# Fitting a minibinder to a DUF4145 protein

The surface covered here belongs to a DUF4145 domain-containing protein from Burkholderiales. It is mostly helical, with hydrophobic side chains among charged ones and a stretch of strand at one edge. A 68-residue minibinder lies across it, mainly using its N-terminal loop and first helix.

Target sequence: MSAPTEKWENLLTPAVMQGKFISASLYITAYDLLKESIVGRIRSFYMVGFEENGEIVDERYEKIVASRNRSILYASLDWLRENEVIDESDCKAFERIRKTRNLMAHELLAIVTVDRESDHIARFEELFSLLKKSKSGG

Starting binder: MTPPGYTPAQRERLRRQDERDEEFLAHALVWFRALQEDGDPGSPRAQRAMADLQAHQIESERERRAAA

Predicted complex (target, then binder):
């Protein structure tokens, strides 16, 4: 004899919803920081100066980095892997991190209404580790 | 392959940004763990973690404006 009504009532409480919204928001923000670290640091590594319109980037950035993939993010990840800043295990961790972010962003109400604690803390720890690694490749 | 690398000014900006990002993540991890253990975002540990995170974000914004 379960109490499904109590579970639904508990999941809909303001405190439970607040905790889940905050957690999703923090995870999505952390993911965005990771993406910026991966893409932006490599681009800055190829920067040669500034003009009125912003940074001047070495012409080799497009040919060596950006051309690796239609997505600048995956092009950047491939560059980091080739230069041994990250390894294949890190690339697999990134995919787990991304899938978790997509779950949280796409199914935010489902996260709030379903007690699904699975792996987001473990994925967050992997995110933290990967962010630190991406910063040492410069 | 001969990229120019980072200038000293770029290195310092990146170092400051790294510190802000890592501190944000550290506070966020404290929040995740407090919420997981206490089950309540209103718990003293979760509230303290959130206050620390908010204070960090305010200070981070102040630093970004000062560096611009």
């Amino acid at each position: 004899m379960s109490a499904p009504t109590e579970k639904w009532e508990n999941l809909l409480t303001p405190a439970v919803m607040q905790g889940k919204f905050i957690s999703a928001s923090l995870y999505i923000t952390a993911y965005d920081l990771l993406k910026e670290s991966i893409v932006g640091r490599i681009r800055s590594f190829y920067m040669v100066g500034f003009e009125e319109n912003g940074e001047i980037v070495d012409e080799r950035y497009e040919k060596i980095v950006a051309s690796r993939n239609r997505s600048i993010l995956y092009a950047s990840l491939d560059w980091l892997r080739e230069n041994e800043v990250i390894d294949e295990s890190d690339c697999k961790a990134f995919e787990r991190i991304r899938k978790t972010r997509n779950l949280m962003a796409h199914e935010l109400l489902a996260i709030v209404t379903v007690d699904r604690e699975s792996d987001h803390i473990a994925r967050f720890e992997e995110l933290f580790s990967l962010l630190k690694k991406s910063k040492s490749g410069g | 392959m001969t990229p120019p690398g980072y200038t000293p000014a770029q290195r310092e900006r990146l170092r400051r940004q790294d510190e802000r990002d890592e501190e944000f993540l550290a506070h966020a991890l404290v929040w995740f763990r407090a919420l997981q253990e206490d089950g309540d975002p209103g718990s003293p540990r979760a509230q303290r973690a959130m206050a620390d995170l908010q204070a960090h974000q305010i200070e981070s914004e102040r630093e970004r404006r000062a560096a611009a």

All structures and effects come from computation, not experiment. Each round mutates the reference, meaning the best binder so far. Mutated residues are always the binder's, and the partners they touch are the target's.

## The middle of the first helix

Binder Phe24 rests against target Leu26, Thr29, Ala30 and Leu33. How does Phe24 to Ile alter the interaction? It is predicted to diminish greatly, and no reliable bound arrangement emerges. The smaller, branched isoleucine probably cannot cover this patch as a flat ring does.

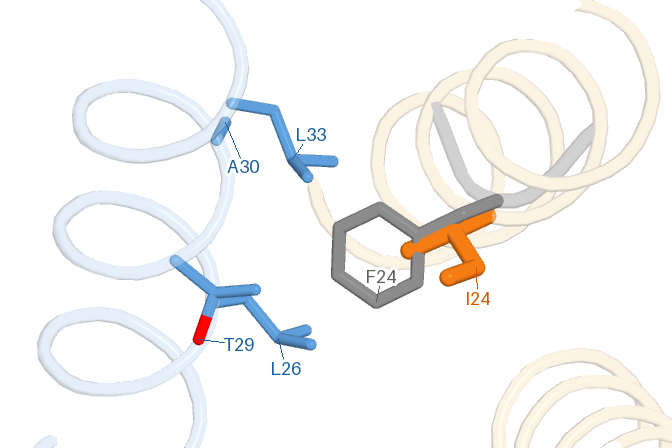
Phe24 to Ile beside target Leu26, Thr29, Ala30 and Leu33, with the old side chain gray, the new one orange and target residues blue. In every panel, a dashed line is a polar contact in that particular model; a bond that most other predictions lack is treated as absent in the text.

## The N-terminal loop and nearby helix

Pro4 touches target Tyr46, Val48 and Asp58, while Asp21 meets Leu33 and forms a salt bridge with Lys135. Do Pro4 to Ser and Asp21 to Glu make binding tighter? No, predicted binding is essentially unchanged, so the reference stays. Ser4 only grazes Met47, but Glu21 keeps the aspartate's partners, and new loop contacts elsewhere may offset the loss.

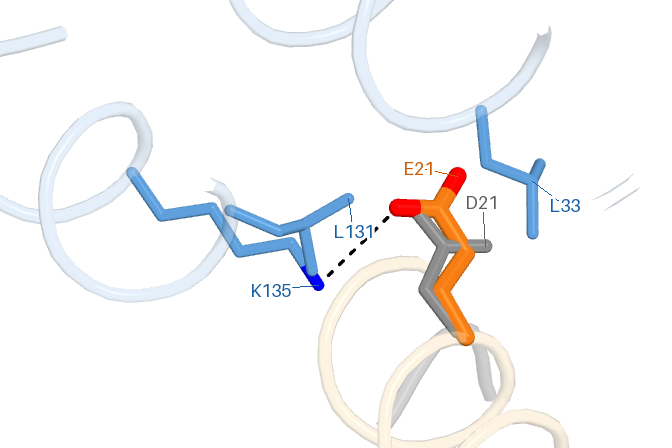
Asp21 to Glu, with target Leu33, Leu131 and Lys135.

Leu14 lies against target Arg41, and Asp40, in a later loop, brushes Ala15. Do Leu14 to Gln and Asp40 to Val improve complementarity? No, modelled binding stays about level, and neither is kept. Gln14 still lies against Arg41 and Val40 finds no lasting partner, suggesting that these positions tolerate some change.

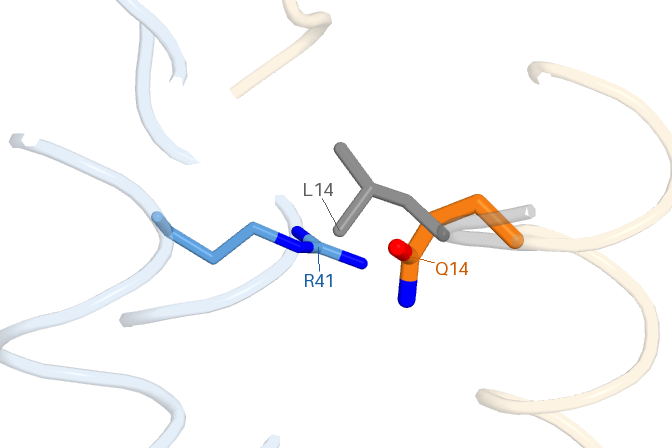
Leu14 to Gln, with target Arg41.

Tyr6 hydrogen-bonds to the backbone of target Arg41 and touches Ser44 and Phe45, while Glu22 leans on Phe128. Are Tyr6 to Trp and Glu22 to Gln likely to make the binder stickier? No, it is expected to stick about as well, and the reference stands. Trp6 trades the tyrosine's contacts for Met47, while Gln22 keeps Phe128 and adds Lys132. Gains and losses may cancel.

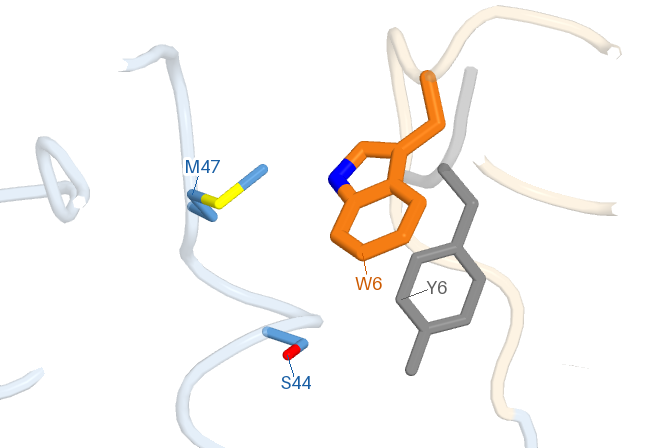
Tyr6 to Trp, with target Ser44 and Met47 and the old binder overlaid on the new pose.

## Around the target's Arg41 and Lys135

Binder Asp18 forms salt bridges with target Arg41 and Lys135. Is Asp18 to Arg good or bad news? Bad news: predicted binding suffers. Arg18 puts a positive charge beside Arg41, and binder Asp21 also loses its bridge to Lys135. Repulsion in place of attraction is the likely cause.

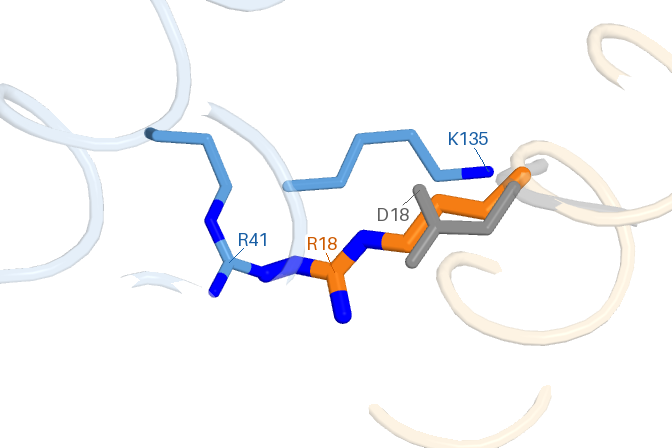
Asp18 to Arg, with target Arg41 and Lys135.

Asp18 to Glu lengthens that same bridging side chain while preserving its charge. Would it compromise the binder's hold? Yes, the computed hold weakens. Glu18 pairs with Arg41 but no longer with Lys135. Charge alone seems insufficient, and the shorter aspartate apparently places its carboxylate where both partners can share it.

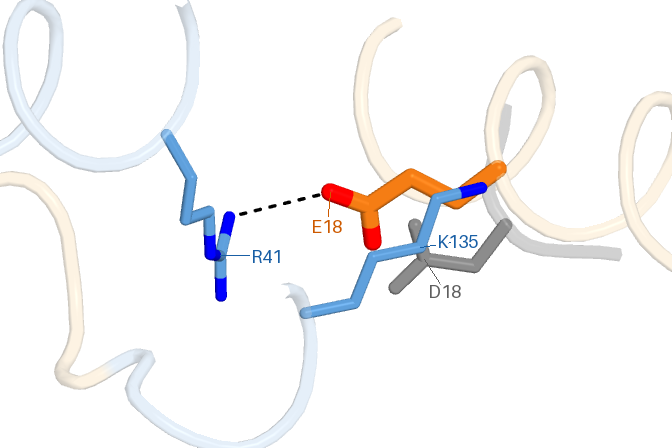
Asp18 to Glu, with target Arg41 and Lys135.

Asp21 touches target Leu33 and pairs with Lys135, while Ala28 sits against Phe124. How do Asp21 to Leu and Ala28 to Met alter the interaction? It is predicted to weaken sharply, with no trustworthy pose to inspect. Leucine cannot form the salt bridge, and methionine may crowd a space suited to a small residue. Either or both could be responsible.

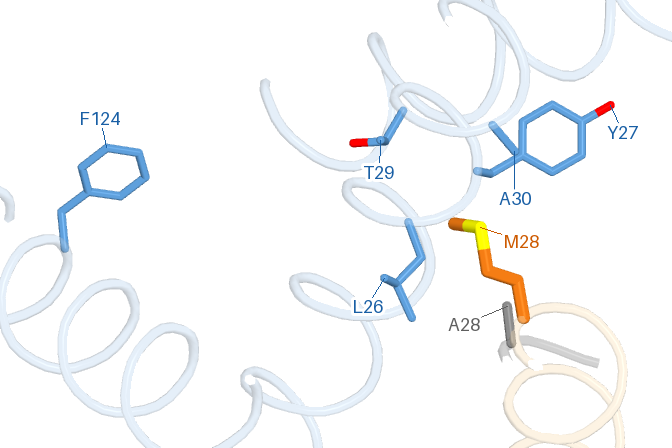
Ala28 to Met, with target Leu26, Tyr27, Thr29, Ala30 and Phe124.

## The helical face and the loop's edge

Gly5 skims target Phe45 and Met47, while Phe32 contacts Ser23, Tyr27, His120, Ile121 and Phe124. Do Gly5 to Asn and Phe32 to Leu make binding tighter? Yes, the model binds more tightly, and this becomes the reference.

Asn5 hydrogen-bonds to the backbone of Met47 and touches Val48. Leu32 retains Ser23, Ile121 and Phe124, and binder Met1 settles against target Arg41, Ile42 and Phe45. A better anchored loop could explain the gain, as could an easier fit for leucine, but the pair leaves the credit unassigned.

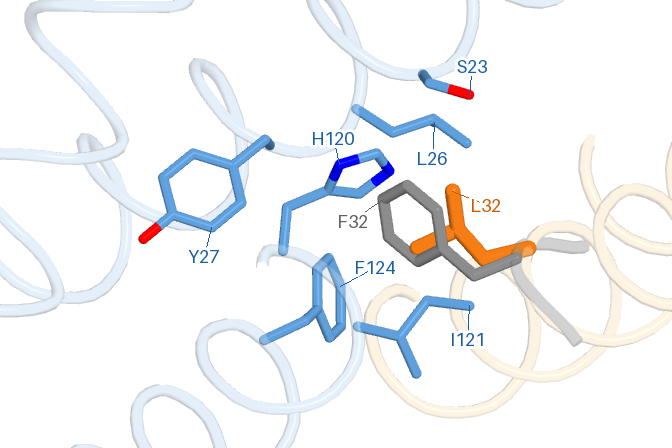
Phe32 to Leu, with target Ser23, Leu26, Tyr27, His120, Ile121 and Phe124.

Pro3 now touches target Ser44, and Leu25 nestles among Ala30, Phe124, Phe128 and Leu131. Do Pro3 to Arg and Leu25 to Ala improve complementarity? No, predicted binding worsens. Arg3 has no stable partner, Ala25 reaches only Phe128, and binder Asn5 loses its hydrogen bond. An underfilled hydrophobic pocket and a loosened loop are both plausible causes.

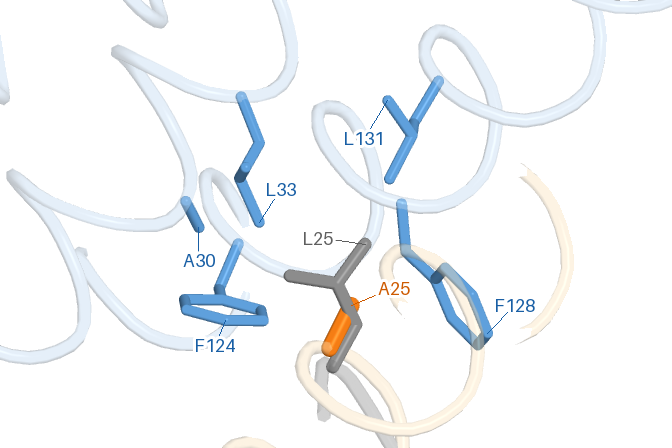
Leu25 to Ala, with target Ala30, Leu33, Phe124, Phe128 and Leu131.

Asp18 still bridges target Arg41 and Lys135, and Gln36 rests on Ile121. Are Asp18 to Tyr and Gln36 to Tyr likely to make the binder stickier? No, it is expected to be far less sticky, and its placement becomes uncertain. Losing the aspartate's bridges would fit the earlier rounds, though the ring at position 36 may add to the damage.

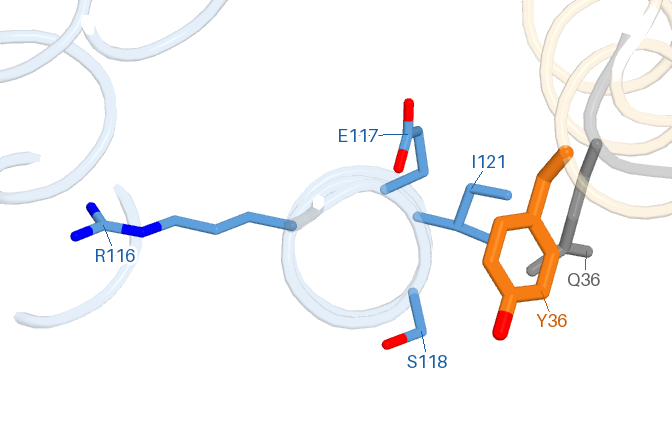
Gln36 to Tyr, with target Arg116, Glu117, Ser118 and Ile121.

In this reference, Tyr6 hydrogen-bonds to target Ser44 and Glu55 and touches Met47, while Gln36 lies on Ile121. What news do Tyr6 to Trp and Gln36 to His bring? Bad news, as computed binding falls. Trp6 still touches Ser44 and Met47 but makes neither hydrogen bond. His36 keeps Ile121, while binder Leu32 loses it. Trp6 appeared earlier in a neutral pair, so any cost may depend on the loop's arrangement, or the histidine may be responsible.

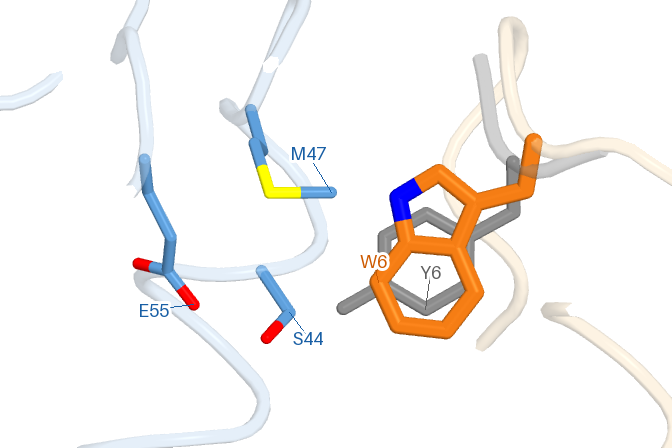
Tyr6 to Trp, with target Ser44, Met47 and Glu55.

## The N-terminus and the first helix

Met1 lies against target Arg41, Ile42, Phe45 and Gly137, and its backbone hydrogen-bonds to Arg41 and Lys135. Would Met1 to Leu compromise the hold? Unlikely; the hold is predicted to tighten, and this becomes the reference. Leu1 keeps those contacts, reaches Trp79 and adds a backbone hydrogen bond with Ser136. Its branched, less flexible side chain probably seats better in this hydrophobic recess.

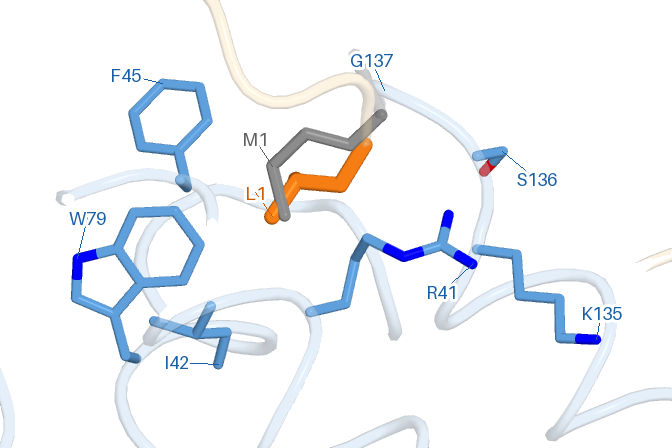
Met1 to Leu, with target Arg41, Ile42, Phe45, Trp79, Lys135, Ser136 and Gly137.

Leu1 now fills that recess, and binder Ala26 touches target Phe128. How do Leu1 to Tyr and Ala26 to Phe alter the interaction? The modelled interaction is much diminished. Tyr1 touches Phe45 and Trp79 and bonds to the backbone of Gly137, but the leucine's backbone hydrogen bonds are gone. Phe26 scarcely reaches Phe128, and binder Asn5 and Tyr6 lose hydrogen bonds too. Either ring may be too bulky for the original fit.

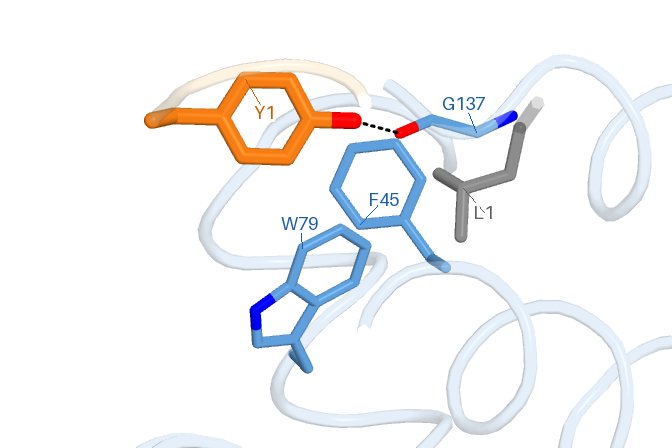
Leu1 to Tyr, with target Phe45, Trp79 and Gly137 and the old binder overlaid on the new pose.

Asp18 pairs with target Arg41 and Lys135, while Trp31 spreads over Gly19, Ile22, Ser23 and Leu26. Do Asp18 to Trp and Trp31 to Met make binding tighter? No, predicted binding is weaker. Trp18 touches the aspartate's partners but cannot form salt bridges, and binder Asp21 loses its bridge too. Met31 covers only target Ile22 and Leu26. Lost charge pairing and reduced coverage may both contribute.

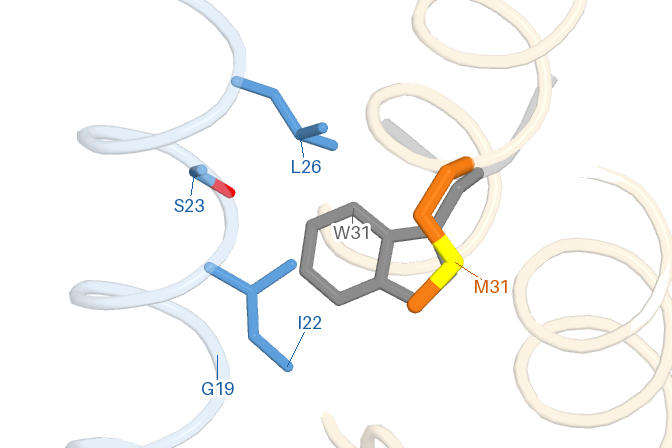
Trp31 to Met, with target Gly19, Ile22, Ser23 and Leu26.

Glu22 leans on target Phe128, and Ala28 on Leu26 and Phe124. Do Glu22 to Ile and Ala28 to Ser improve complementarity? Yes, computed binding improves, and the pair enters the reference. Both keep the same partners, so the contacts explain little. Isoleucine may be a better neighbor for an aromatic ring than a charged glutamate, while serine stays small, but neither mutation is tested alone.

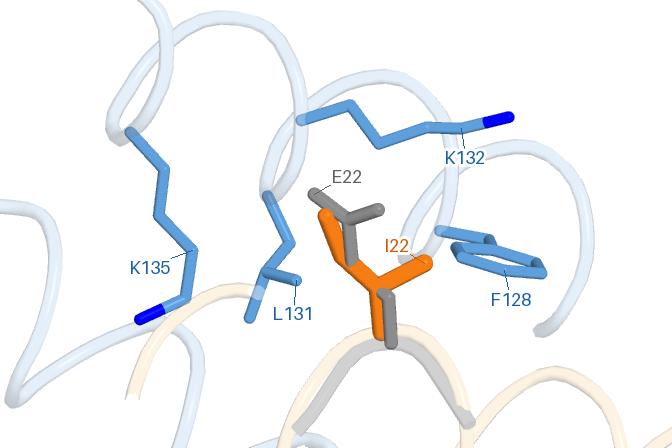
Glu22 to Ile, with target Phe128, Leu131, Lys132 and Lys135.

Leu1 sits among target Arg41, Ile42, Phe45 and Trp79, and Asn5 bonds to the backbone of Met47. Are Leu1 to Ser and Asn5 to Phe likely to make the binder stickier? No, it is expected to be much less sticky. Ser1 makes no lasting contact, Phe5 touches Met47 without the hydrogen bond, and binder Pro3 slips off Arg41 and Ser44. Removing both anchors probably loosens the loop.

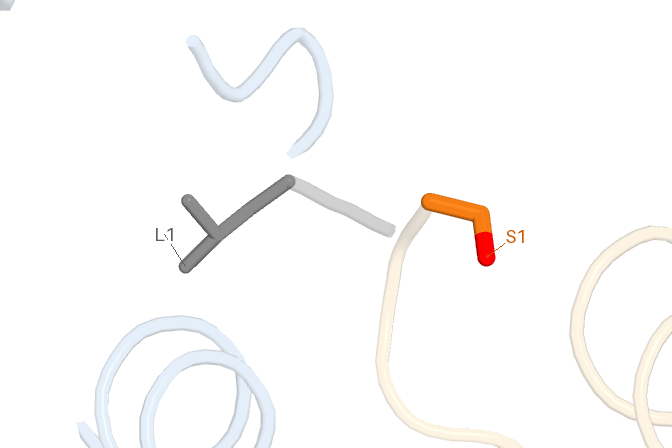
Leu1 to Ser, with the old binder overlaid on the new pose and no target residue near enough to draw.

## What this surface asks of a binder

The best design carries Met1 to Leu, Gly5 to Asn, Glu22 to Ile, Ala28 to Ser and Phe32 to Leu. It is predicted to bind far better than the starting binder, with a confidently modelled interface.

Final binder: LTPPNYTPAQRERLRRQDERDIEFLAHSLVWLRALQEDGDPGSPRAQRAMADLQAHQIESERERRAAA

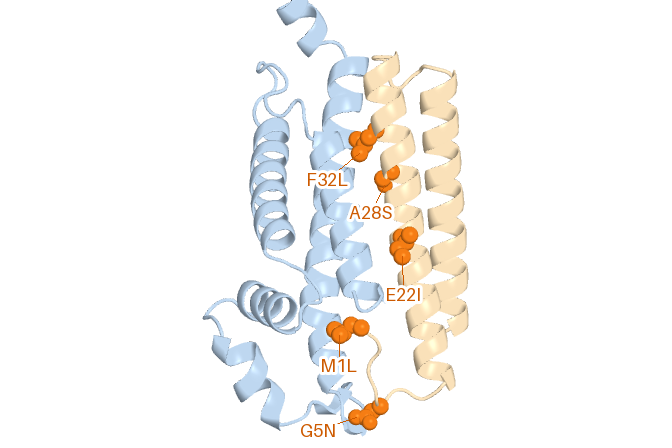
The final complex, with the target pale blue, the binder pale orange and side chains that differ from the start as orange spheres.

The predictions favor leucine at binder position 1, in the recess by target Phe45 and Trp79, and a short acid at 18, between target Arg41 and Lys135. They also favor an aromatic ring at 24 over target Leu26 and Leu33. Each of these preferences rests on a mutation made alone.

Paired mutations give softer guidance. They favor hydrogen-bonding side chains at binder positions 5 and 6, an acid at 21, hydrophobic residues at 22, 25 and 32, a small residue at 28 and a broad ring at 31. Binder Leu29 and Arg33 also meet target Phe124 and Glu125, respectively, but go untested.

The predictions argue against replacing binder Asp18, even with glutamate, or exchanging Phe24 for isoleucine. More tentatively, they discourage shrinking Leu25, adding bulk at 26, 28 or 36, and putting a large ring or a small polar residue at position 1.